Q: Which surface of the target, the Aquificaceae UPF0102 protein BCF55_1764, does this nanobody cover? Residues are numbered sequentially along each chain, without an antibody numbering scheme.

Target: MRRGSEYEEIAARYLENLGYLILAKNYHCGSGEIDIVALEGKELVFVEVKGGRDTEFGHPAERFNAKKLTRMLSCVFRFMEERSLDMPFRIDLLVVLEGRIEHYKNLGYY

Starting nanobody: QVQLVESGGGLVQTGDSLRLSCAASGRTSSILAMGWFRQAPGKERELVAAILWSDGSTYYADFAKGRFTISRDNAKNMLYLRMSSLKPEDTAVYYCAAIARILYLGRPSGRQYWGQGTQVTVSS

In silico complex, binder last:
């Protein structure tokens, strides 16, 4: 049982239960990757998923450095261009824990 | 709300260097990141390089590493792409792109903007 794919499936189900439409999972764009791309209303949501031991050391958002953000934004550009999308977007973090999910919205805008 | 205008394209020979420029105007204080994409005839548009506006962190596609340099001038709201050791396969329309902060339903959100493109043609 692969923990990464299990966490991503749990995260995807969580988002679906909230009414998000899942557009892609494990989207690759050269050297970058987005775990989940979803739609909430008319806003695209690019999601990083973390779980298990990734959550043991400090606030998860504090590990979201400028280099990682730059790579994710390059994937955002590519995803939206490929699909001719011109709409608002955000980047979220989902942390999968035993018995719950923590959802951090709008990373990288502050 | 952000306008982007590319310049600096043209016809050059294999081995030449060329510098592309992109002037940003409008709500430039909202820019979070900028980048260059290119599209050759019959191919999908592809990322060349990107730069985070706040601290200048950069990212390069594999084909660009070692040959292309992205840079910015925040005071002038300019983005640059210096291309060296140009090859015929670098022939494409080069697009400037930006991601800017907006408000969506009262919350911070991102939005992308594109320039019109500038043609680069590299002859053998």
């Amino acid at each position: 049982m692969r923990r990464g794919s299990e966490y991503e499936e749990i995260a995807a189900r969580y988002l679906e239960n909230l009414g998000y439409l899942i557009l892609a999972k494990n989207y690759h764009c050269g050297s970058g990757e987005i775990d989940i791309v979803a739609l909430e209303g008319k806003e695209l949501v690019f999601v990083e998923v973390k779980g298990g031991r990734d959550t043991e050391f400090g606030h998860p958002a504090e590990r979201f450095n400028a280099k990682k953000l730059t790579r994710m934004l390059s994937c955002v550009f590519r995803f939206m261009e490929e699909r001719s999308l011109d709409m608002p977007f955000r980047i979220d973090l989902l942390v999968v824990l035993e018995g719950r999910i923590e959802h951090y919205k709008n990373l990288g805008y502050y | 709300q952000v306008q982007l205008v590319e310049s600096g394209g043209g016809l050059v020979q294999t081995g030449d260097s060329l510098r592309l420029s992109c002037a940003a105007s409008g709500r430039t204080s909202s820019i979070l990141a900028m980048g260059w994409f290119r599209q050759a005839p019959g191919k999908e548009r592809e990322l060349v390089a990107a730069i985070l506006w706040s601290d200048g962190s950069t990212y390069y596609a594999d084909f660009a590493k070692g040959r292309f340099t992205i840079s910015r001038d925040n005071a002038k709201n300019m983005l640059y792409l210096r291309m060296s050791s140009l090859k015929p396969e670098d022939t494409a329309v080069y697009y400037c792109a930006a991601i800017a902060r907006i408000l969506y339903l009262g919350r911070p959100s991102g939005r992308q903007y594109w320039g019109q493109g500038t043609q680069v043609t590299v002859s053998s």

A: It covers the target's helical face from Ala66 to Glu81, the strand around Phe89 and nearby loops. Every structure and binding outcome here is computed, and none is measured.

Q: What does changing the binder's Ala50 to Val do?

A: Ala50, in CDR2, only grazes target Thr70. The mutation is expected to help. Valine reaches Thr70, Ser74 and Phe77, probably filling space against the target helix. This variant becomes the parent sequence.

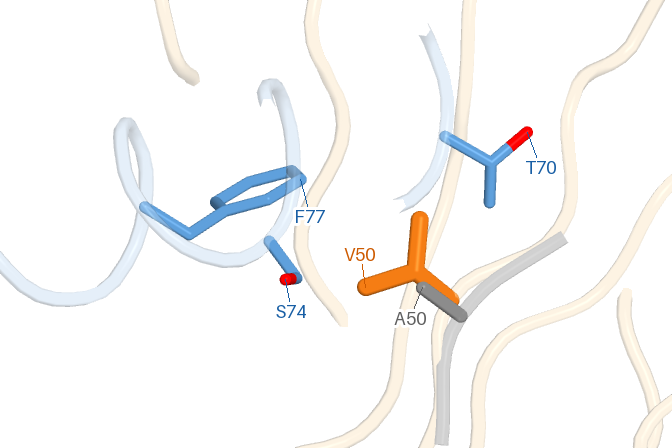
Ala50 to Val beside target Thr70, Ser74 and Phe77, with the old side chain gray, the new one orange and target residues blue. The close-ups each come from a single predicted structure, whose polar contacts are dashed; a bond that most other predictions lack is treated as absent in the text.

Q: And Leu32 to Tyr, in CDR1?

A: Leu32 rests against target Tyr109. Predicted binding stays about level, although tyrosine adds a hydrogen bond to that residue and a contact with target Leu73. The parent sequence stays.

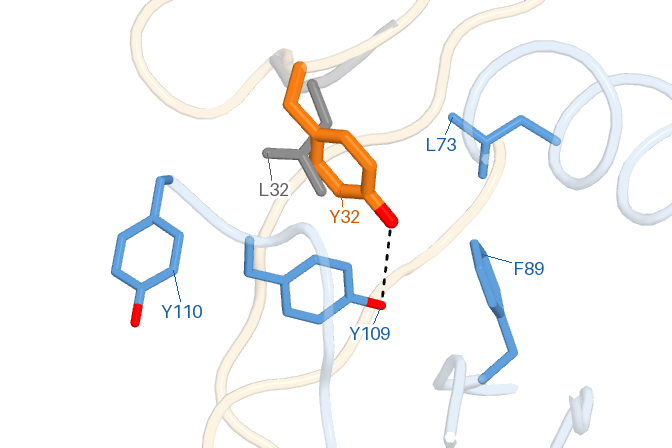
Leu32 to Tyr near target Leu73 and Tyr109.

Q: What about Arg107 to Gly together with Pro108 to Phe?

A: In CDR3, Arg107 lies near the like charge of target Arg90, and Pro108's backbone hydrogen-bonds to target Asn106. The pair is expected to hurt. That bond survives, but binder Ser109 loses its bond to the backbone of target Phe89. A looser loop may outweigh the relief from repulsion, though neither mutation can be singled out.

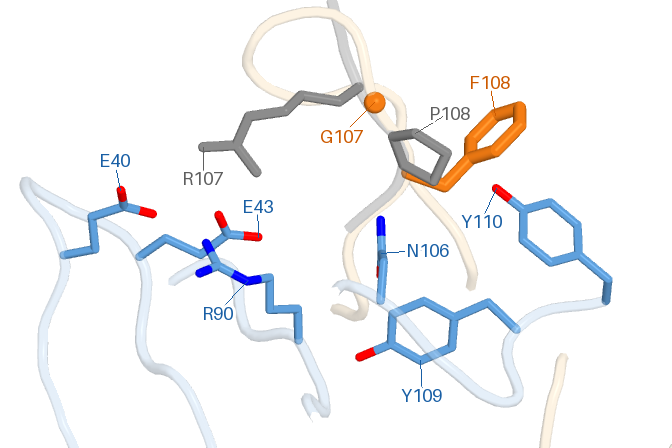
Arg107 to Gly and Pro108 to Phe near target Arg90 and Asn106.

Q: How does Val50 to Asn fare?

A: Val50 sits against target Thr70, Ser74 and Phe77, and replacing it is expected to hurt badly. Asparagine only brushes the first two, while binder Tyr59 and Gln112 lose hydrogen bonds. A polar amide seems poorly suited to a space that valine fills with nonpolar surface.

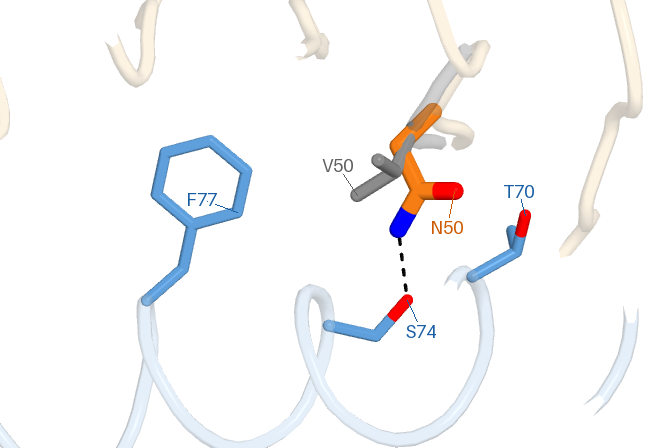
Val50 to Asn beside target Thr70, Ser74 and Phe77.

Q: And Tyr104 to Asp?

A: This CDR3 ring lies across target Lys42, Glu43 and Pro88. The change is expected to hurt. Aspartate keeps only Pro88, so it likely gives up useful surface while bringing a negative charge near Glu43.

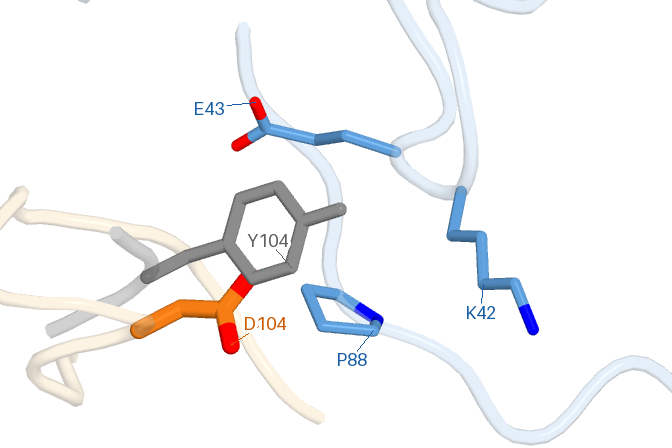
Tyr104 to Asp with target Lys42, Glu43 and Pro88.

Q: Suppose Ala33 goes to Ser and Ser109 to Trp?

A: Ala33 skims target Leu73, while Ser109 hydrogen-bonds to target Glu43 and the Phe89 backbone. Together they are expected to hurt a great deal. Ser33 makes only light contact, and tryptophan spreads over target Glu43, Pro88, Phe89 and Arg90 without either bond. Losing those bonds is a plausible cause, but the pairing leaves it uncertain.

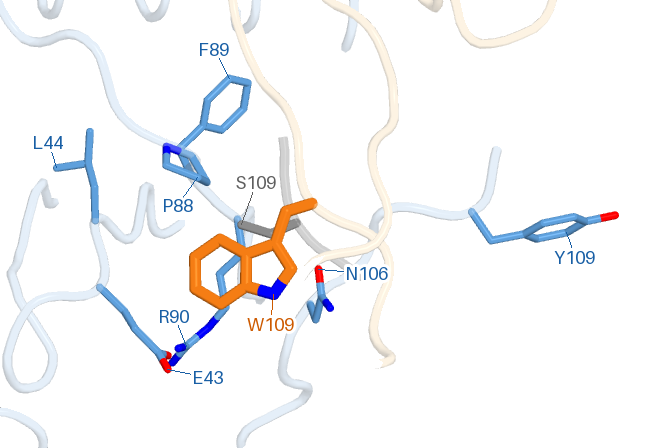
Ser109 to Trp among target Glu43, Pro88, Phe89 and Arg90.

Q: What happens with Asp55 to Met?

A: Asp55, in CDR2, has slight contact with target Ala66. Little change in binding is expected. Methionine settles against Ala66 and binder Ser57 gains a hydrogen bond to target Thr70, yet these bring no clear advantage, and the mutation is dropped.

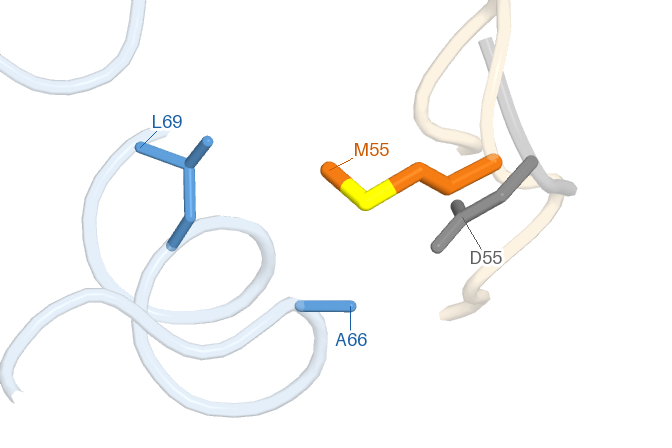
Asp55 to Met near target Ala66 and Leu69.

Q: And Gly110 to Ser?

A: Gly110, in CDR3, forms a backbone-to-backbone hydrogen bond with target Phe89. Serine is expected to help. It keeps the bond and adds contact with Phe89, and may also steady the loop. Binder Leu32 shifts from target Tyr109 to Leu73. This is the new parent sequence.

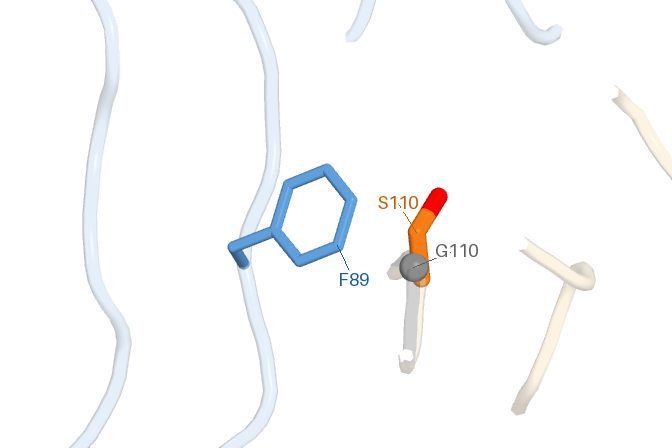
Gly110 to Ser beside target Phe89.

Q: What of Ser57 to Asn with Ser110 to Phe?

A: Ser57 touches target Ala66, and Ser110 holds target Phe89. The combination is expected to help, and both mutations join the parent sequence. Asn57 still meets Ala66, while Phe110 keeps the backbone bond and extends to target Ile91, Gly108 and Tyr109. Filling that largely hydrophobic patch could explain the gain, though neither mutation is isolated.

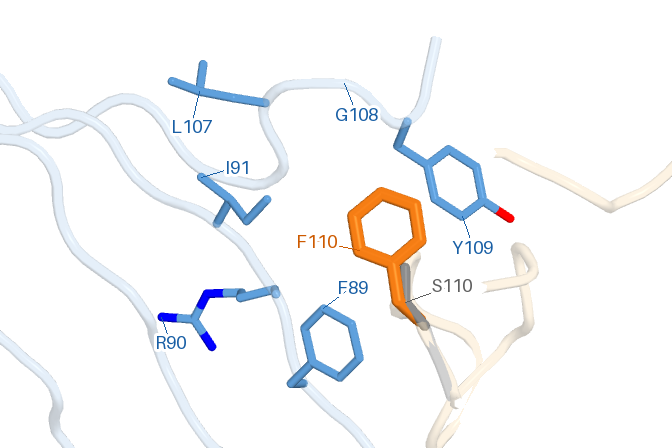
Ser110 to Phe among target Phe89, Ile91, Gly108 and Tyr109.

Q: How about Gln112 to Leu?

A: Gln112 contacts target Met80 and hydrogen-bonds to the backbone of target Leu85. The prediction is essentially unchanged, so glutamine stays. Leucine trades the bond for contact with target Phe77, perhaps an even exchange.

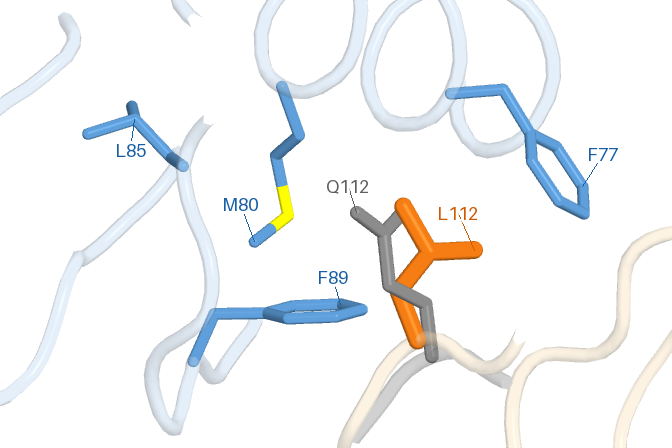
Gln112 to Leu near target Phe77, Met80 and Leu85.

Q: And Leu32 to Val with Pro108 to Asp?

A: Leu32 now leans on target Leu73. Pro108 nestles against target Asn106, Tyr109 and Tyr110, with its backbone bonded to Asn106. This variant is expected to hurt. Valine finds no stable contact, aspartate retains only Tyr109, and binder Arg101 loses its bond to target Gly108. Either mutation could be responsible.

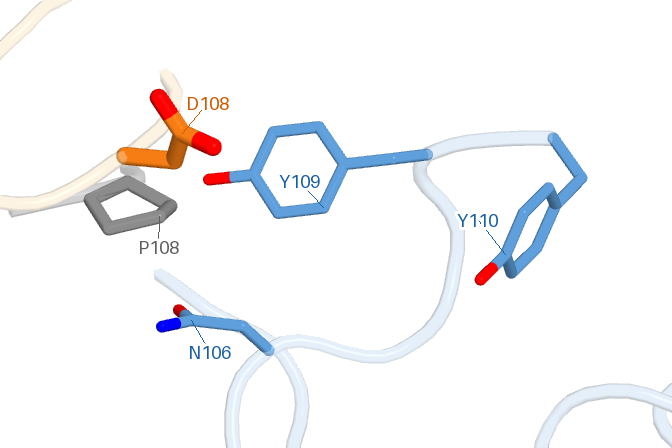
Pro108 to Asp beside target Asn106, Tyr109 and Tyr110.

Q: What does Asp55 to Asn do?

A: Aspartate still just grazes target Ala66, and the swap is expected to make little difference. Asparagine touches it just as lightly, suggesting that the charge here matters little. The parent sequence is kept.

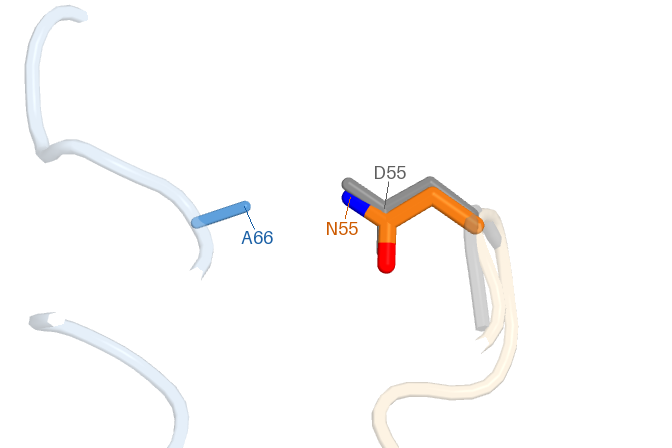
Asp55 to Asn near target Ala66.

Q: And Ile102 to Thr?

A: Ile102 touches target Pro88, and its backbone bonds to target Tyr109. The mutation is expected to neither help nor hurt, and is not kept. Threonine preserves the bond but leaves Pro88, which binder Arg111 now contacts, possibly compensating.

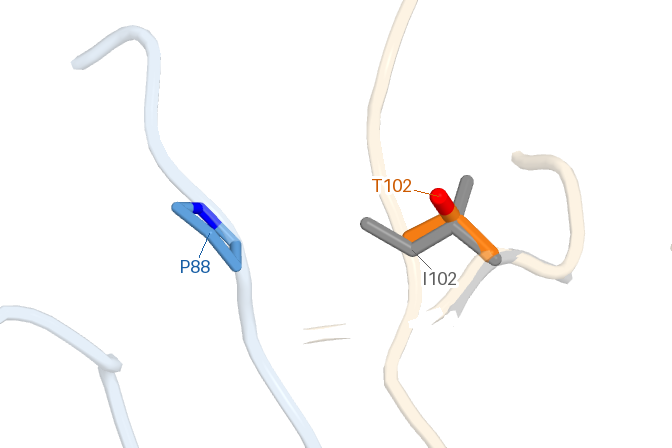
Ile102 to Thr near target Pro88.

Q: What about Tyr59 to Trp?

A: Tyr59, in CDR2, hydrogen-bonds to target Ser31 and lies against Arg71 and Ser74. Predicted binding is about the same, so tyrosine remains. Tryptophan keeps only Ser74, but new contacts from binder Phe37 and Leu47 to the helix may offset the losses.

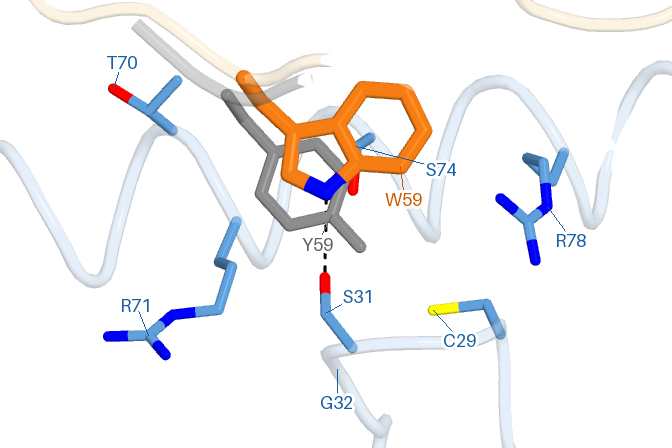
Tyr59 to Trp with target Ser31, Arg71 and Ser74.

Q: And Tyr104 to Phe with Phe110 to Leu?

A: Tyr104 covers target Glu43 and Pro88, while Phe110 spans target Phe89, Ile91, Gly108 and Tyr109. No real shift is expected, and the parent sequence stands. Phe104 keeps the ring contacts and adds target Lys42. Leu110 retains only Phe89, including the backbone bond. The hydroxyl at 104 and the ring at 110 may both be dispensable, unless their effects cancel.

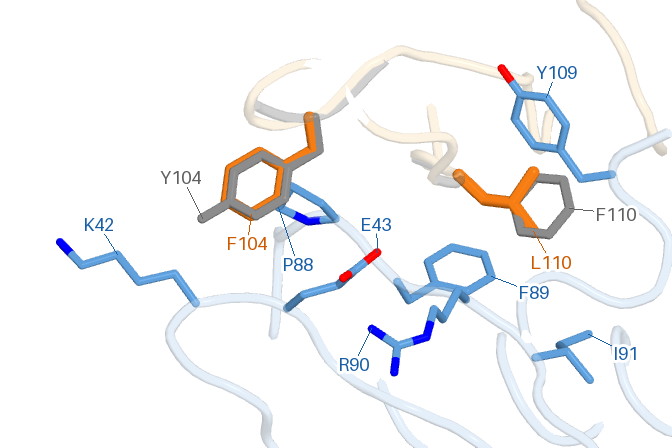
Tyr104 to Phe and Phe110 to Leu near target Glu43, Pro88, Phe89 and Ile91.

Q: What follows from Arg101 to Leu with Phe110 to Asp?

A: Arg101 lies against target Tyr109 and hydrogen-bonds to the backbone there and at Gly108. Phe110 occupies the patch by target Phe89. The pair is expected to hurt severely. The binder has no reliable predicted placement, so new contacts cannot be described. Removing arginine's bonds and putting a charge in a hydrophobic site could both contribute.

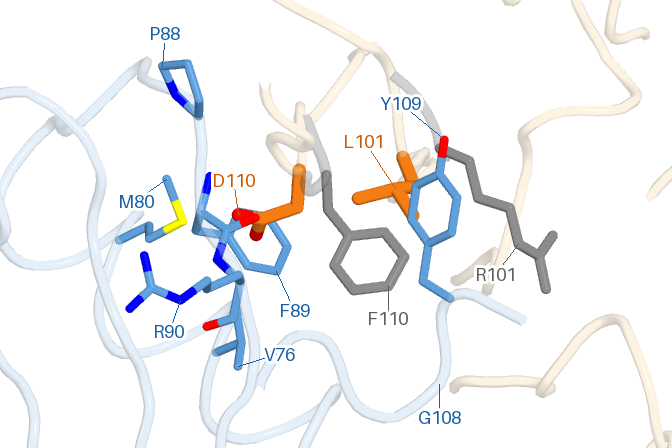
Arg101 to Leu and Phe110 to Asp, overlaid on the parent's pose near target Phe89, Gly108 and Tyr109.

Q: And Pro108 to Trp?

A: Proline fits against target Asn106, Tyr109 and Tyr110. Tryptophan is expected to hurt. It keeps the Asn106 backbone bond and the Tyr109 contact, but binder Arg101 and Ile102 lose bonds to target Gly108 and Tyr109, respectively. Proline probably shapes the loop, which fits the poorer predictions for the paired variants carrying Phe or Asp here.

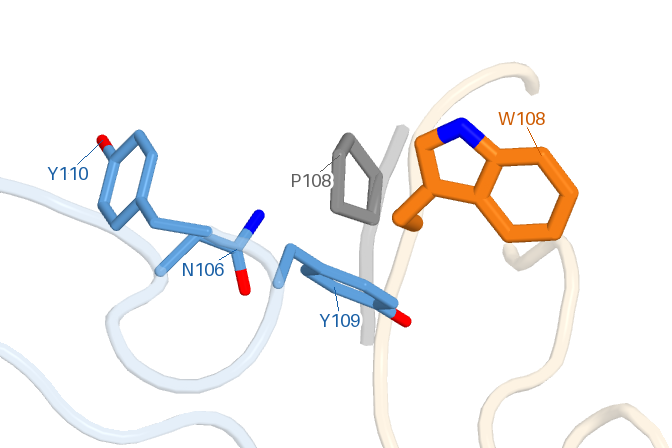
Pro108 to Trp beside target Asn106, Tyr109 and Tyr110.

Q: Which design is best overall?

A: The one carrying Ala50 to Val, Ser57 to Asn and Gly110 to Phe, reached by way of serine. It is predicted to bind far better than the start, with a confidently modelled interface.

Its sequence is: QVQLVESGGGLVQTGDSLRLSCAASGRTSSILAMGWFRQAPGKERELVAVILWSDGNTYYADFAKGRFTISRDNAKNMLYLRMSSLKPEDTAVYYCAAIARILYLGRPSFRQYWGQGTQVTVSS

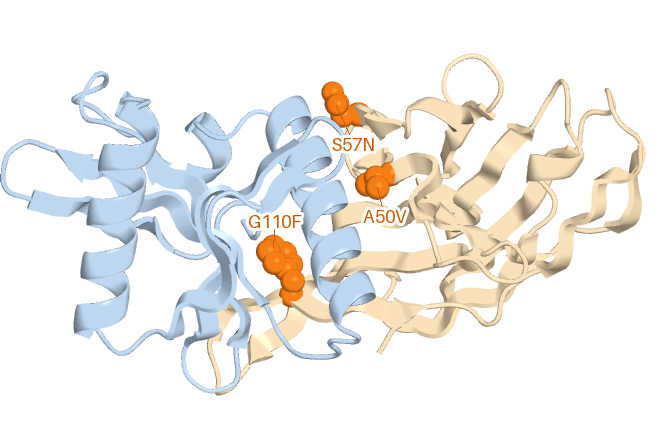
The final complex, with the target pale blue, the binder pale orange and side chains that differ from the start as orange spheres.

Q: What does this target want from a binder?

A: Along the target helix, the predictions favor a compact nonpolar side chain at binder position 50, as in valine. Binder Phe37, Ile99 and Trp114 gather around target Phe77, and Arg45 forms a salt bridge with target Glu81, though these positions are never varied.

At the target's Phe89 strand and nearby loop, they favor a CDR3 with proline at 108, an aromatic ring at 104 and a hydrophobic residue at 110 that keeps the backbone bond. Hydrogen bonding from binder Arg101 and Ser109 also appears valuable, though that evidence comes from paired mutations. Binder positions 55, 59, 102 and 112 tolerate the substitutions tried.

The predictions argue against asparagine at binder position 50, aspartate at 104 and replacing Pro108. Less certainly, they disfavor bulk at 109 and a negative charge at 110.